Substitutions in a nanobody against a DUF5615 domain-containing protein

Our target is a bacterial DUF5615 domain-containing protein: MSQLILDDQLDVTEVLVPIRKWITAQRLQDLRPGELVRDDRVPEILLTLQSPTFVTIDQDFWDVRLCHPDYCILYFALRDDQQEILPGLLRTLLRRQEFRSRATRMGKVARVGTKAVAYWEFRVRLLKSIQWKIRRRR

Our starting nanobody, numbered sequentially along its chain, is: QVQLQESGGGLVQAGGSLRLSCAASAAGSRLLYAGWYRQAPGKERAAAAAAYKNGGIYAADSVKGRFTISRDNAKNTVYLQMNSLKPEDTAVYYCAAVFEDDDDPAYWGQGTQVTVSS

A model of the two together, with the target as the first chain:
Amino acid sequence: MSQLILDDQLDVTEVLVPIRKWITAQRLQDLRPGELVRDDRVPEILLTLQSPTFVTIDQDFWDVRLCHPDYCILYFALRDDQQEILPGLLRTLLRRQEFRSRATRMGKVARVGTKAVAYWEFRVRLLKSIQWKIRRRR
Amino acid sequence: QVQLQESGGGLVQAGGSLRLSCAASAAGSRLLYAGWYRQAPGKERAAAAAAYKNGGIYAADSVKGRFTISRDNAKNTVYLQMNSLKPEDTAVYYCAAVFEDDDDPAYWGQGTQVTVSS
Repeated sequence: MSQLILDDQLDVTEVLVPIRKWITAQRLQDLRPGELVRDDRVPEILLTLQSPTFVTIDQDFWDVRLCHPDYCILYFALRDDQQEILPGLLRTLLRRQEFRSRATRMGKVARVGTKAVAYWEFRVRLLKSIQWKIRRRR
Repeated sequence: QVQLQESGGGLVQAGGSLRLSCAASAAGSRLLYAGWYRQAPGKERAAAAAAYKNGGIYAADSVKGRFTISRDNAKNTVYLQMNSLKPEDTAVYYCAAVFEDDDDPAYWGQGTQVTVSS
């Protein structure tokens, strides 16, 4: 079973193909062929999978109410015309200790920006953050 | 640089009410998320209530029906109305915020003490 489940709006050429070069990934529609999956049904589908990491650019998925120990949600704060940035940003995120393995990602719902990550963990839903590098001074 | 300032804490008898405020200064964009967290002595800091730009609301089970979160976008301020307070609500309350167009991490306030006496 693929580690990453990509939201259907993500581009095959710009996102899926580059990601598949280094991690298992498939689209949500490939799991449910012929079915239109509404956004409010996505968490239920994730719960039928084994430790999935859901990848999206839909801000509605960055929601503390969605925290659950059996999946991870990664919301990339990118515009639709910026999807080509997503594979590299994802790779940078997964090199972080807090997101490196399938198991350590479970329970997290994250907003991933180009300079930082903000996320919740299921247990106490504390908002946490990570900088990608030392914050520059001006 | 965004800074958050909490106010409105204090000592109150059980059954009473308090209204906490979290004012954001130097914000360059609109609030995407604002949340109130609390830390009781000897416990981890945990979410109590939160509000999103789109109108979505979160409240922990322990405070549902008693705490109401609201926001005043003109003042860049978030409020937590706390009613029917219980001694178990005694904690330092922290405001956290995330802004829409800022790649910076979440911002946190310094905290305000709420003490509920029986």

Every structure and outcome here is a computational prediction, and none has been tested by experiment.

1. We begin with Y33N, in the nanobody's CDR1, where Tyr33 rests against the target's Trp62, Trp120 and Leu127. This variant's affinity is estimated to be far lower than that of the starting design, which remains our baseline. The nanobody can no longer be placed reliably on the target. A small, polar asparagine is probably a poor replacement for an aromatic ring among two tryptophans and a leucine.

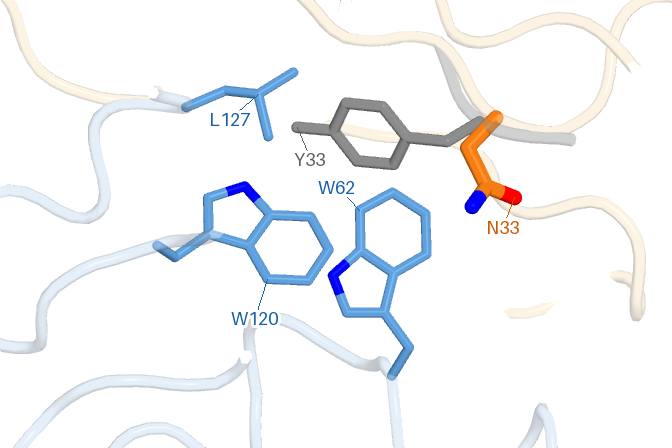
Y33N is laid onto the baseline pose, with the old side chain gray, the new one orange, and target residues Trp62, Trp120 and Leu127 blue. Here and below, any dashes link polar atoms that lie close in one sampled model; the text follows the consensus of the predictions, so the two can differ.

2. Y33K replaces the same ring, beside the same hydrophobic residues, with lysine. The sequence containing it is predicted to bind far more loosely, so we keep tyrosine. Again, no dependable binding geometry emerges. Lysine has length but no flat face, and it would likely bring a charge into nonpolar surroundings.

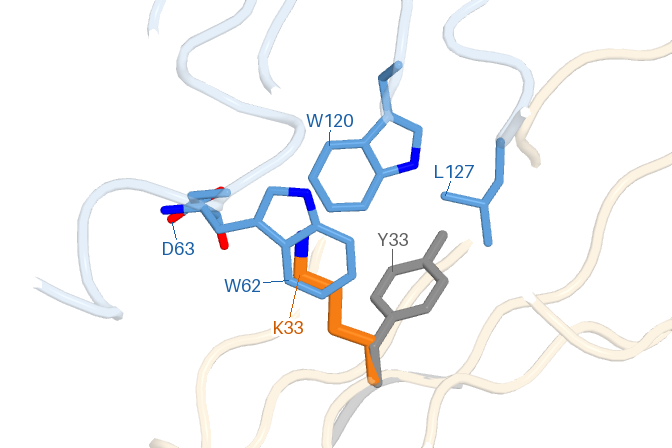
Y33K is laid onto the baseline pose beside target residues Trp62, Asp63, Trp120 and Leu127.

3. Let's move to CDR2 and G56F. The nanobody's Gly56 only grazes the target's Arg65. The prediction marks this substitution as strongly affinity-reducing, and we leave it behind. The modeled complex is too uncertain to show new contacts. There may be no room for a ring, or the loop may need glycine's backbone freedom.

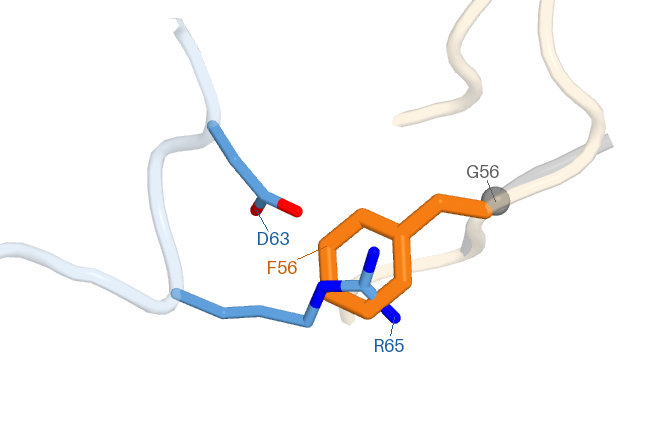
G56F is laid onto the baseline pose near target residues Asp63 and Arg65.

4. G56E/P105T changes that glycine together with Pro105 in CDR3, which lies against the target's Gln131. When the pair is modeled, the complex is greatly destabilized, and the baseline stands. We get no trustworthy picture of the new side chains. Glycine and proline both govern loop shape, so either replacement could be responsible.

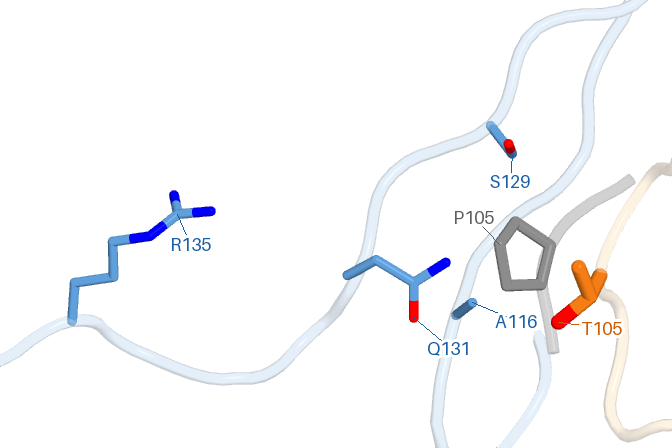
P105T is shown with target residues Ala116, Ser129, Gln131 and Arg135.

5. A96F enlarges Ala96, at the base of CDR3, which makes only glancing contact with the target's Leu127. The variant's estimated affinity falls far below the baseline's, so alanine stays. Its placement on the target is unresolved. A light contact need not mean spare room, and phenylalanine may crowd either the interface or the nanobody itself.

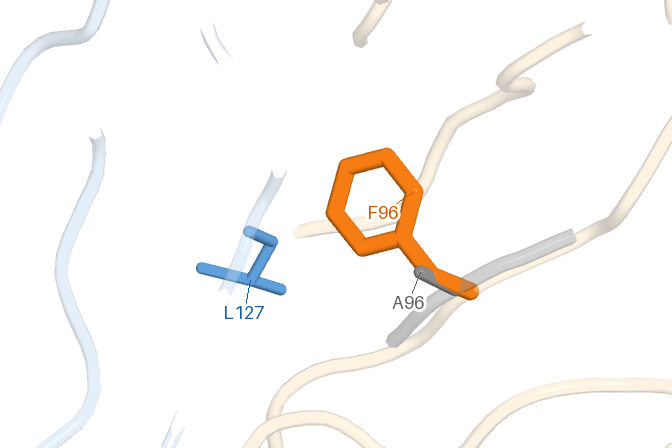
A96F is laid onto the baseline pose next to target residue Leu127.

6. Y58F removes just the hydroxyl from Tyr58, a CDR2 residue lying against the target's Val64, Arg65 and Arg125. This sequence is predicted to bind much more loosely, and we set it aside. No reliable arrangement is found. A polar tip may suit the two arginines, but Tyr58 shows no hydrogen bond to the target, so the contacts don't explain so large a loss.

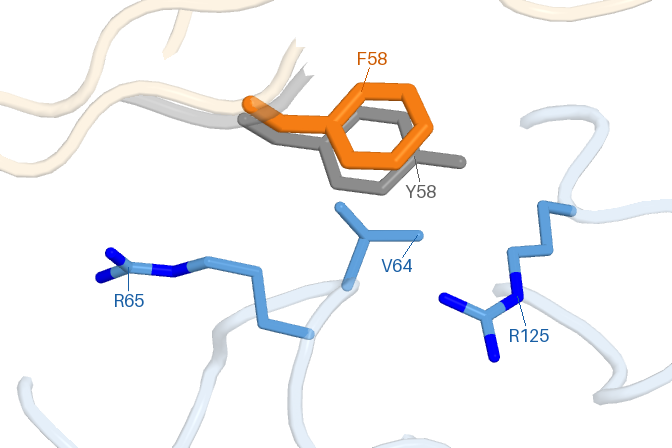
Y58F is shown among target residues Val64, Arg65 and Arg125.

7. Back in CDR1, we have L32P. The nanobody's Leu32 touches Gln59, Trp62 and Arg111 of the target. The computed verdict is affinity-reducing, and the baseline is unchanged. We can't say with confidence where proline sits. It is shorter than leucine and constrains the backbone, so it may lose reach or bend the loop.

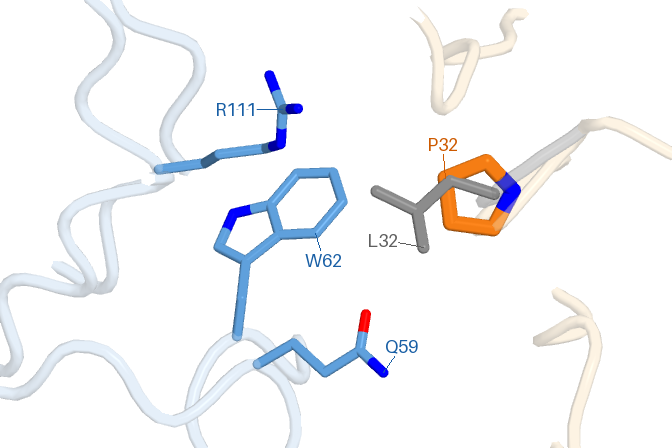
L32P is shown with target residues Gln59, Trp62 and Arg111.

8. L32M exchanges that same leucine, with the same neighbors, for methionine. In the modeled complex, the result is stabilization, and this variant becomes the baseline. Met32 keeps the target's Trp62 and Arg111 but leaves Gln59. Elsewhere, the backbone of the nanobody's Phe99 gains a hydrogen bond to target Arg111, its Asp102 meets target Ala77, and its Ile57 loses a backbone hydrogen bond to target Arg65. A flexible, unbranched hydrophobic chain plausibly fits better against tryptophan and arginine.

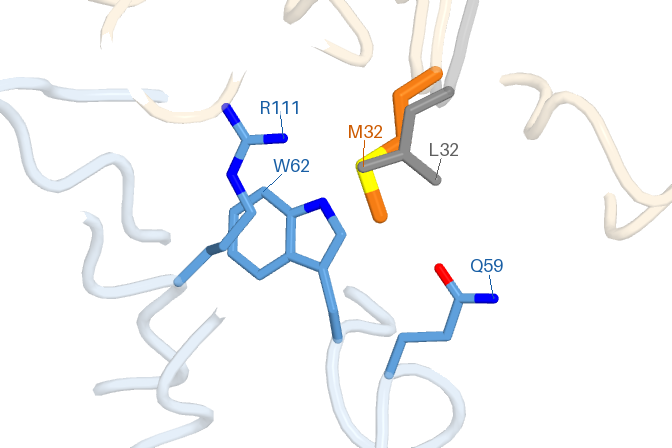
L32M is shown with target residues Gln59, Trp62 and Arg111.

9. D101E/A106S makes two substitutions in CDR3. Asp101 brushes the target's Arg111, while Ala106 contacts target Leu127 and hydrogen-bonds through its backbone to target Ser129. Affinity is estimated to be far below that of our Met32 baseline, so neither is kept. The new contacts are uncertain. Serine's hydroxyl may be unwelcome beside leucine, but we can't separate that from the effect of the longer acid.

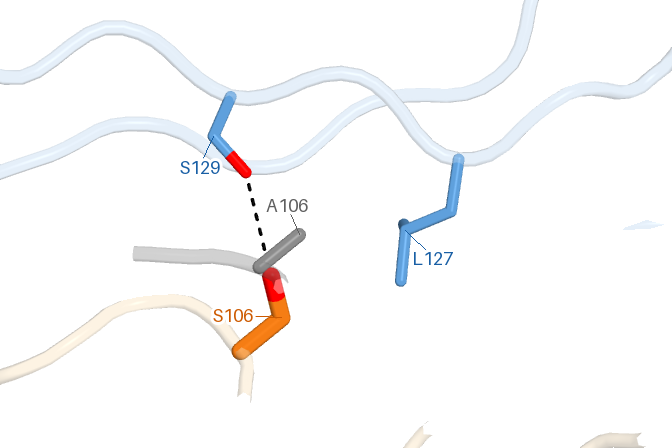
A106S is shown beside target residues Leu127 and Ser129.

10. A96L/D103G also lies in CDR3. Ala96 sits at the edge of the target's Leu127, and Asp103 hydrogen-bonds to target Thr114 and leans on target Lys115. The sequence carrying both is expected to bind far more loosely, and we drop it. It yields no convincing complex. Added bulk at position 96 would echo A96F, though losing an acid beside lysine could also be costly.

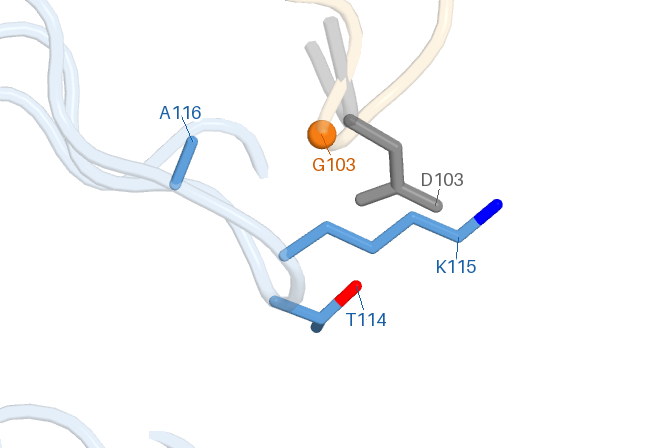
D103G is shown with target residues Thr114, Lys115 and Ala116.

11. Now consider Y52T in CDR2. Tyr52 contacts the target's Asp63, Val64 and Trp120, and hydrogen-bonds to the Val64 backbone. The prediction classes this substitution as affinity-enhancing, so it joins L32M in the baseline. Thr52 touches only Asp63, but the nanobody's Tyr33 now reaches target Val64, and its Pro105 meets target Ala116 and Ser129. The Phe99 hydrogen bond goes, as do the contacts of nanobody Asp102 with target Ala77 and Gly113. Perhaps the smaller residue lets neighboring parts of the interface settle more comfortably.

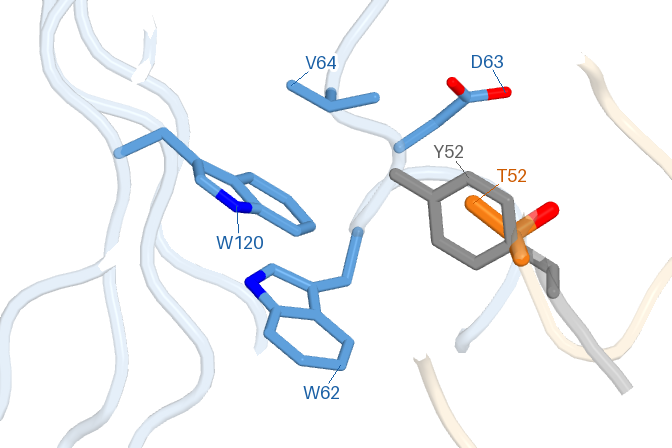
Y52T is shown with target residues Trp62, Asp63, Val64 and Trp120.

12. Y33F takes the hydroxyl off the nanobody's Tyr33, which at this point hydrogen-bonds to target Trp120 and nestles among Trp62, Val64, Trp120 and Leu127. When it is modeled, the complex is greatly destabilized, and the baseline holds. Phe33 keeps those neighbors without the hydrogen bond, while the nanobody's Pro105 loses target Ala116 and Ser129. These losses may matter in this particular sequence, but the contacts don't settle the cause.

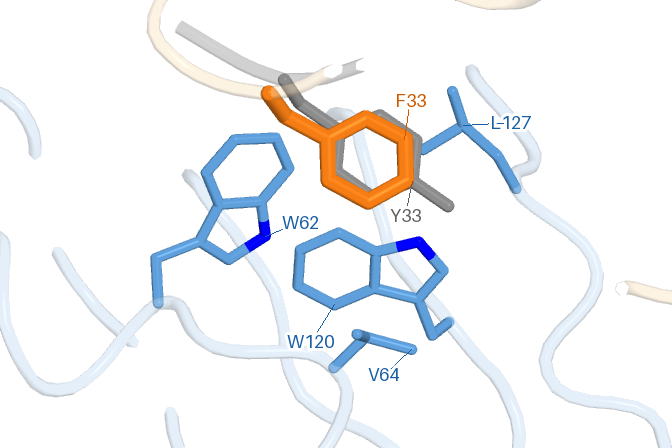
Y33F is shown among target residues Trp62, Val64, Trp120 and Leu127.

13. Y58G removes the whole side chain of the nanobody's Tyr58, which now rests on the target's Val64 and Arg125. The variant's affinity is estimated to be far lower than the baseline's, so Tyr58 stays. No clear binding mode remains. Taken with Y58F, this suggests that both ring and hydroxyl matter here.

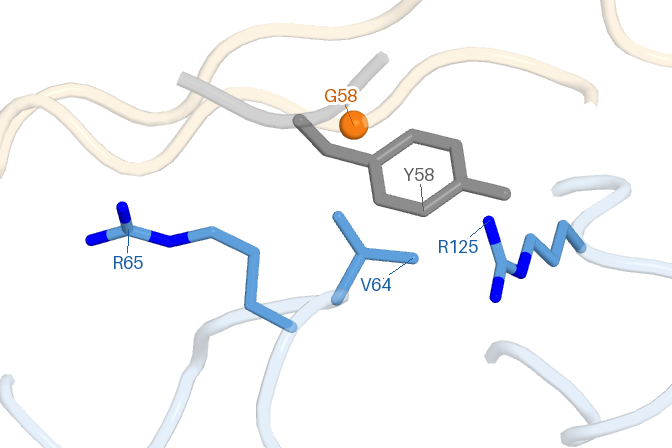
Y58G is shown with target residues Val64, Arg65 and Arg125.

14. D104N neutralizes Asp104, a CDR3 residue with no persistent target contact. This sequence is predicted to bind about as tightly as the baseline, and it isn't carried forward. Asn104 does form a hydrogen bond to the target's Gln131. Such a bond may simply replace one with water, for little net gain.

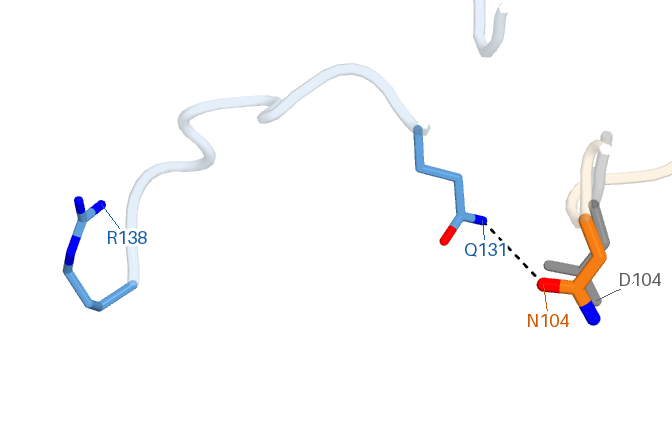
D104N is shown near target residues Gln131 and Arg138.

15. Y33W/P105L enlarges two nanobody residues. Tyr33 occupies the target's patch of Trp62, Val64, Trp120 and Leu127, and Pro105 lies on target Ala116 and Ser129. The pair is computed to be strongly affinity-reducing, and we keep neither. The complex is too poorly defined to give contacts. Tryptophan may overfill the patch, or CDR3 may miss proline's rigidity.

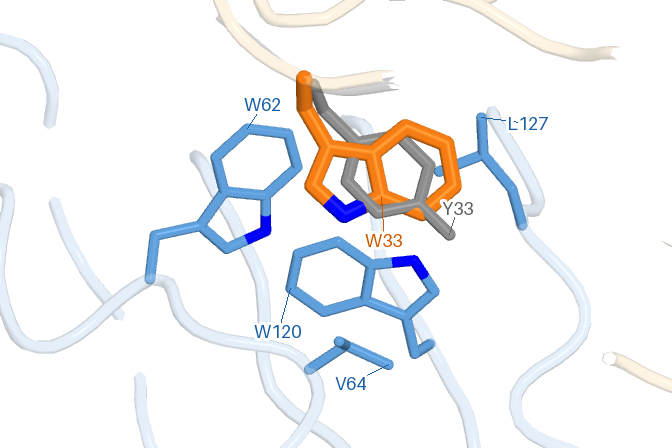
Y33W is laid onto the baseline pose among target residues Trp62, Val64, Trp120 and Leu127.

16. Y33F/K53S removes the hydroxyl of Tyr33, the hydrogen-bond partner of target Trp120, and shortens Lys53 in CDR2, which scarcely reaches target Gln59. When the two are modeled together, the complex is stabilized, and both enter the baseline. Phe33 keeps the hydrophobic contacts, and Ser53 makes no lasting contact. The nanobody's Arg30 gains a hydrogen bond to target Gln59, its Tyr37 meets target Arg125, and its Thr52 meets target Trp120. Since Y33F alone fares far worse, K53S makes the difference in this background, although we never see it by itself. Removing lysine's bulk and charge may let Arg30 approach Gln59.

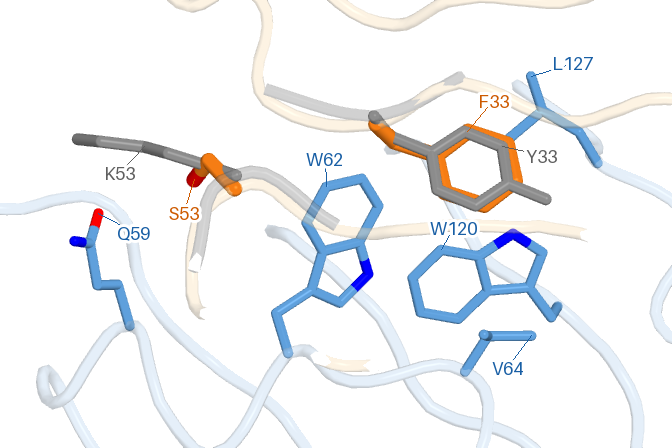
Y33F/K53S is shown with target residues Gln59, Trp62, Val64, Trp120 and Leu127.

Our best design therefore carries L32M/Y33F/Y52T/K53S. Its interface is confidently modeled, and it is predicted to bind far better than the starting design. Here is its sequence: QVQLQESGGGLVQAGGSLRLSCAASAAGSRLMFAGWYRQAPGKERAAAAAATSNGGIYAADSVKGRFTISRDNAKNTVYLQMNSLKPEDTAVYYCAAVFEDDDDPAYWGQGTQVTVSS

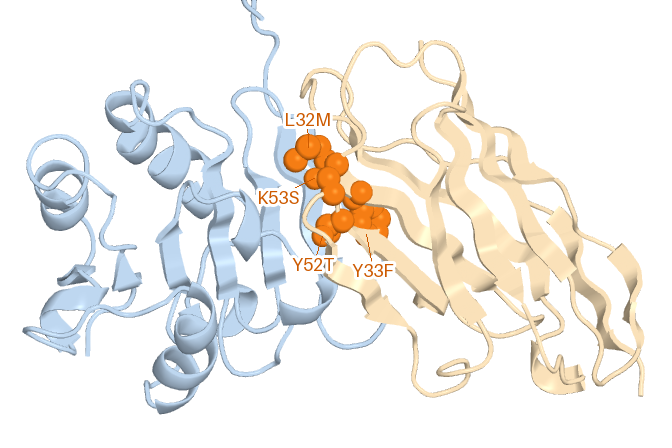
The final complex shows the target in pale blue and the nanobody in pale orange, with the side chains that differ from the start as orange spheres.

So what does this target want? The predictions favor hydrophobic cover for its Trp62, Val64, Trp120 and Leu127. The nanobody supplies that with Val98 and an aromatic ring at position 33, either tyrosine or, when accompanied by Ser53, phenylalanine. Nearby, they favor tyrosine at 58, the smaller threonine at 52, and methionine at 32, although Met32 has no steady target contact in the final complex.

The modeled interface also draws on framework residues, which no variant tests. Tyr37, Arg45, Ala46, Ala47 and Trp108 line the target's stretch from Val124 to Leu127, through packing and hydrogen bonds to its backbone, and Glu44 forms a salt bridge with target Arg123. In CDR3, the acidic Asp103 pairs with target Lys115, while the compact Pro105 and Ala106 lie against the target's strands. Those three are changed only in double substitutions, so their individual importance is less certain.

The predictions argue against asparagine or lysine at nanobody position 33, proline at 32, trimming Tyr58, and adding bulk at Gly56 or Ala96. They also favor judging substitutions in combination, because a change that is costly alone can belong to the best design.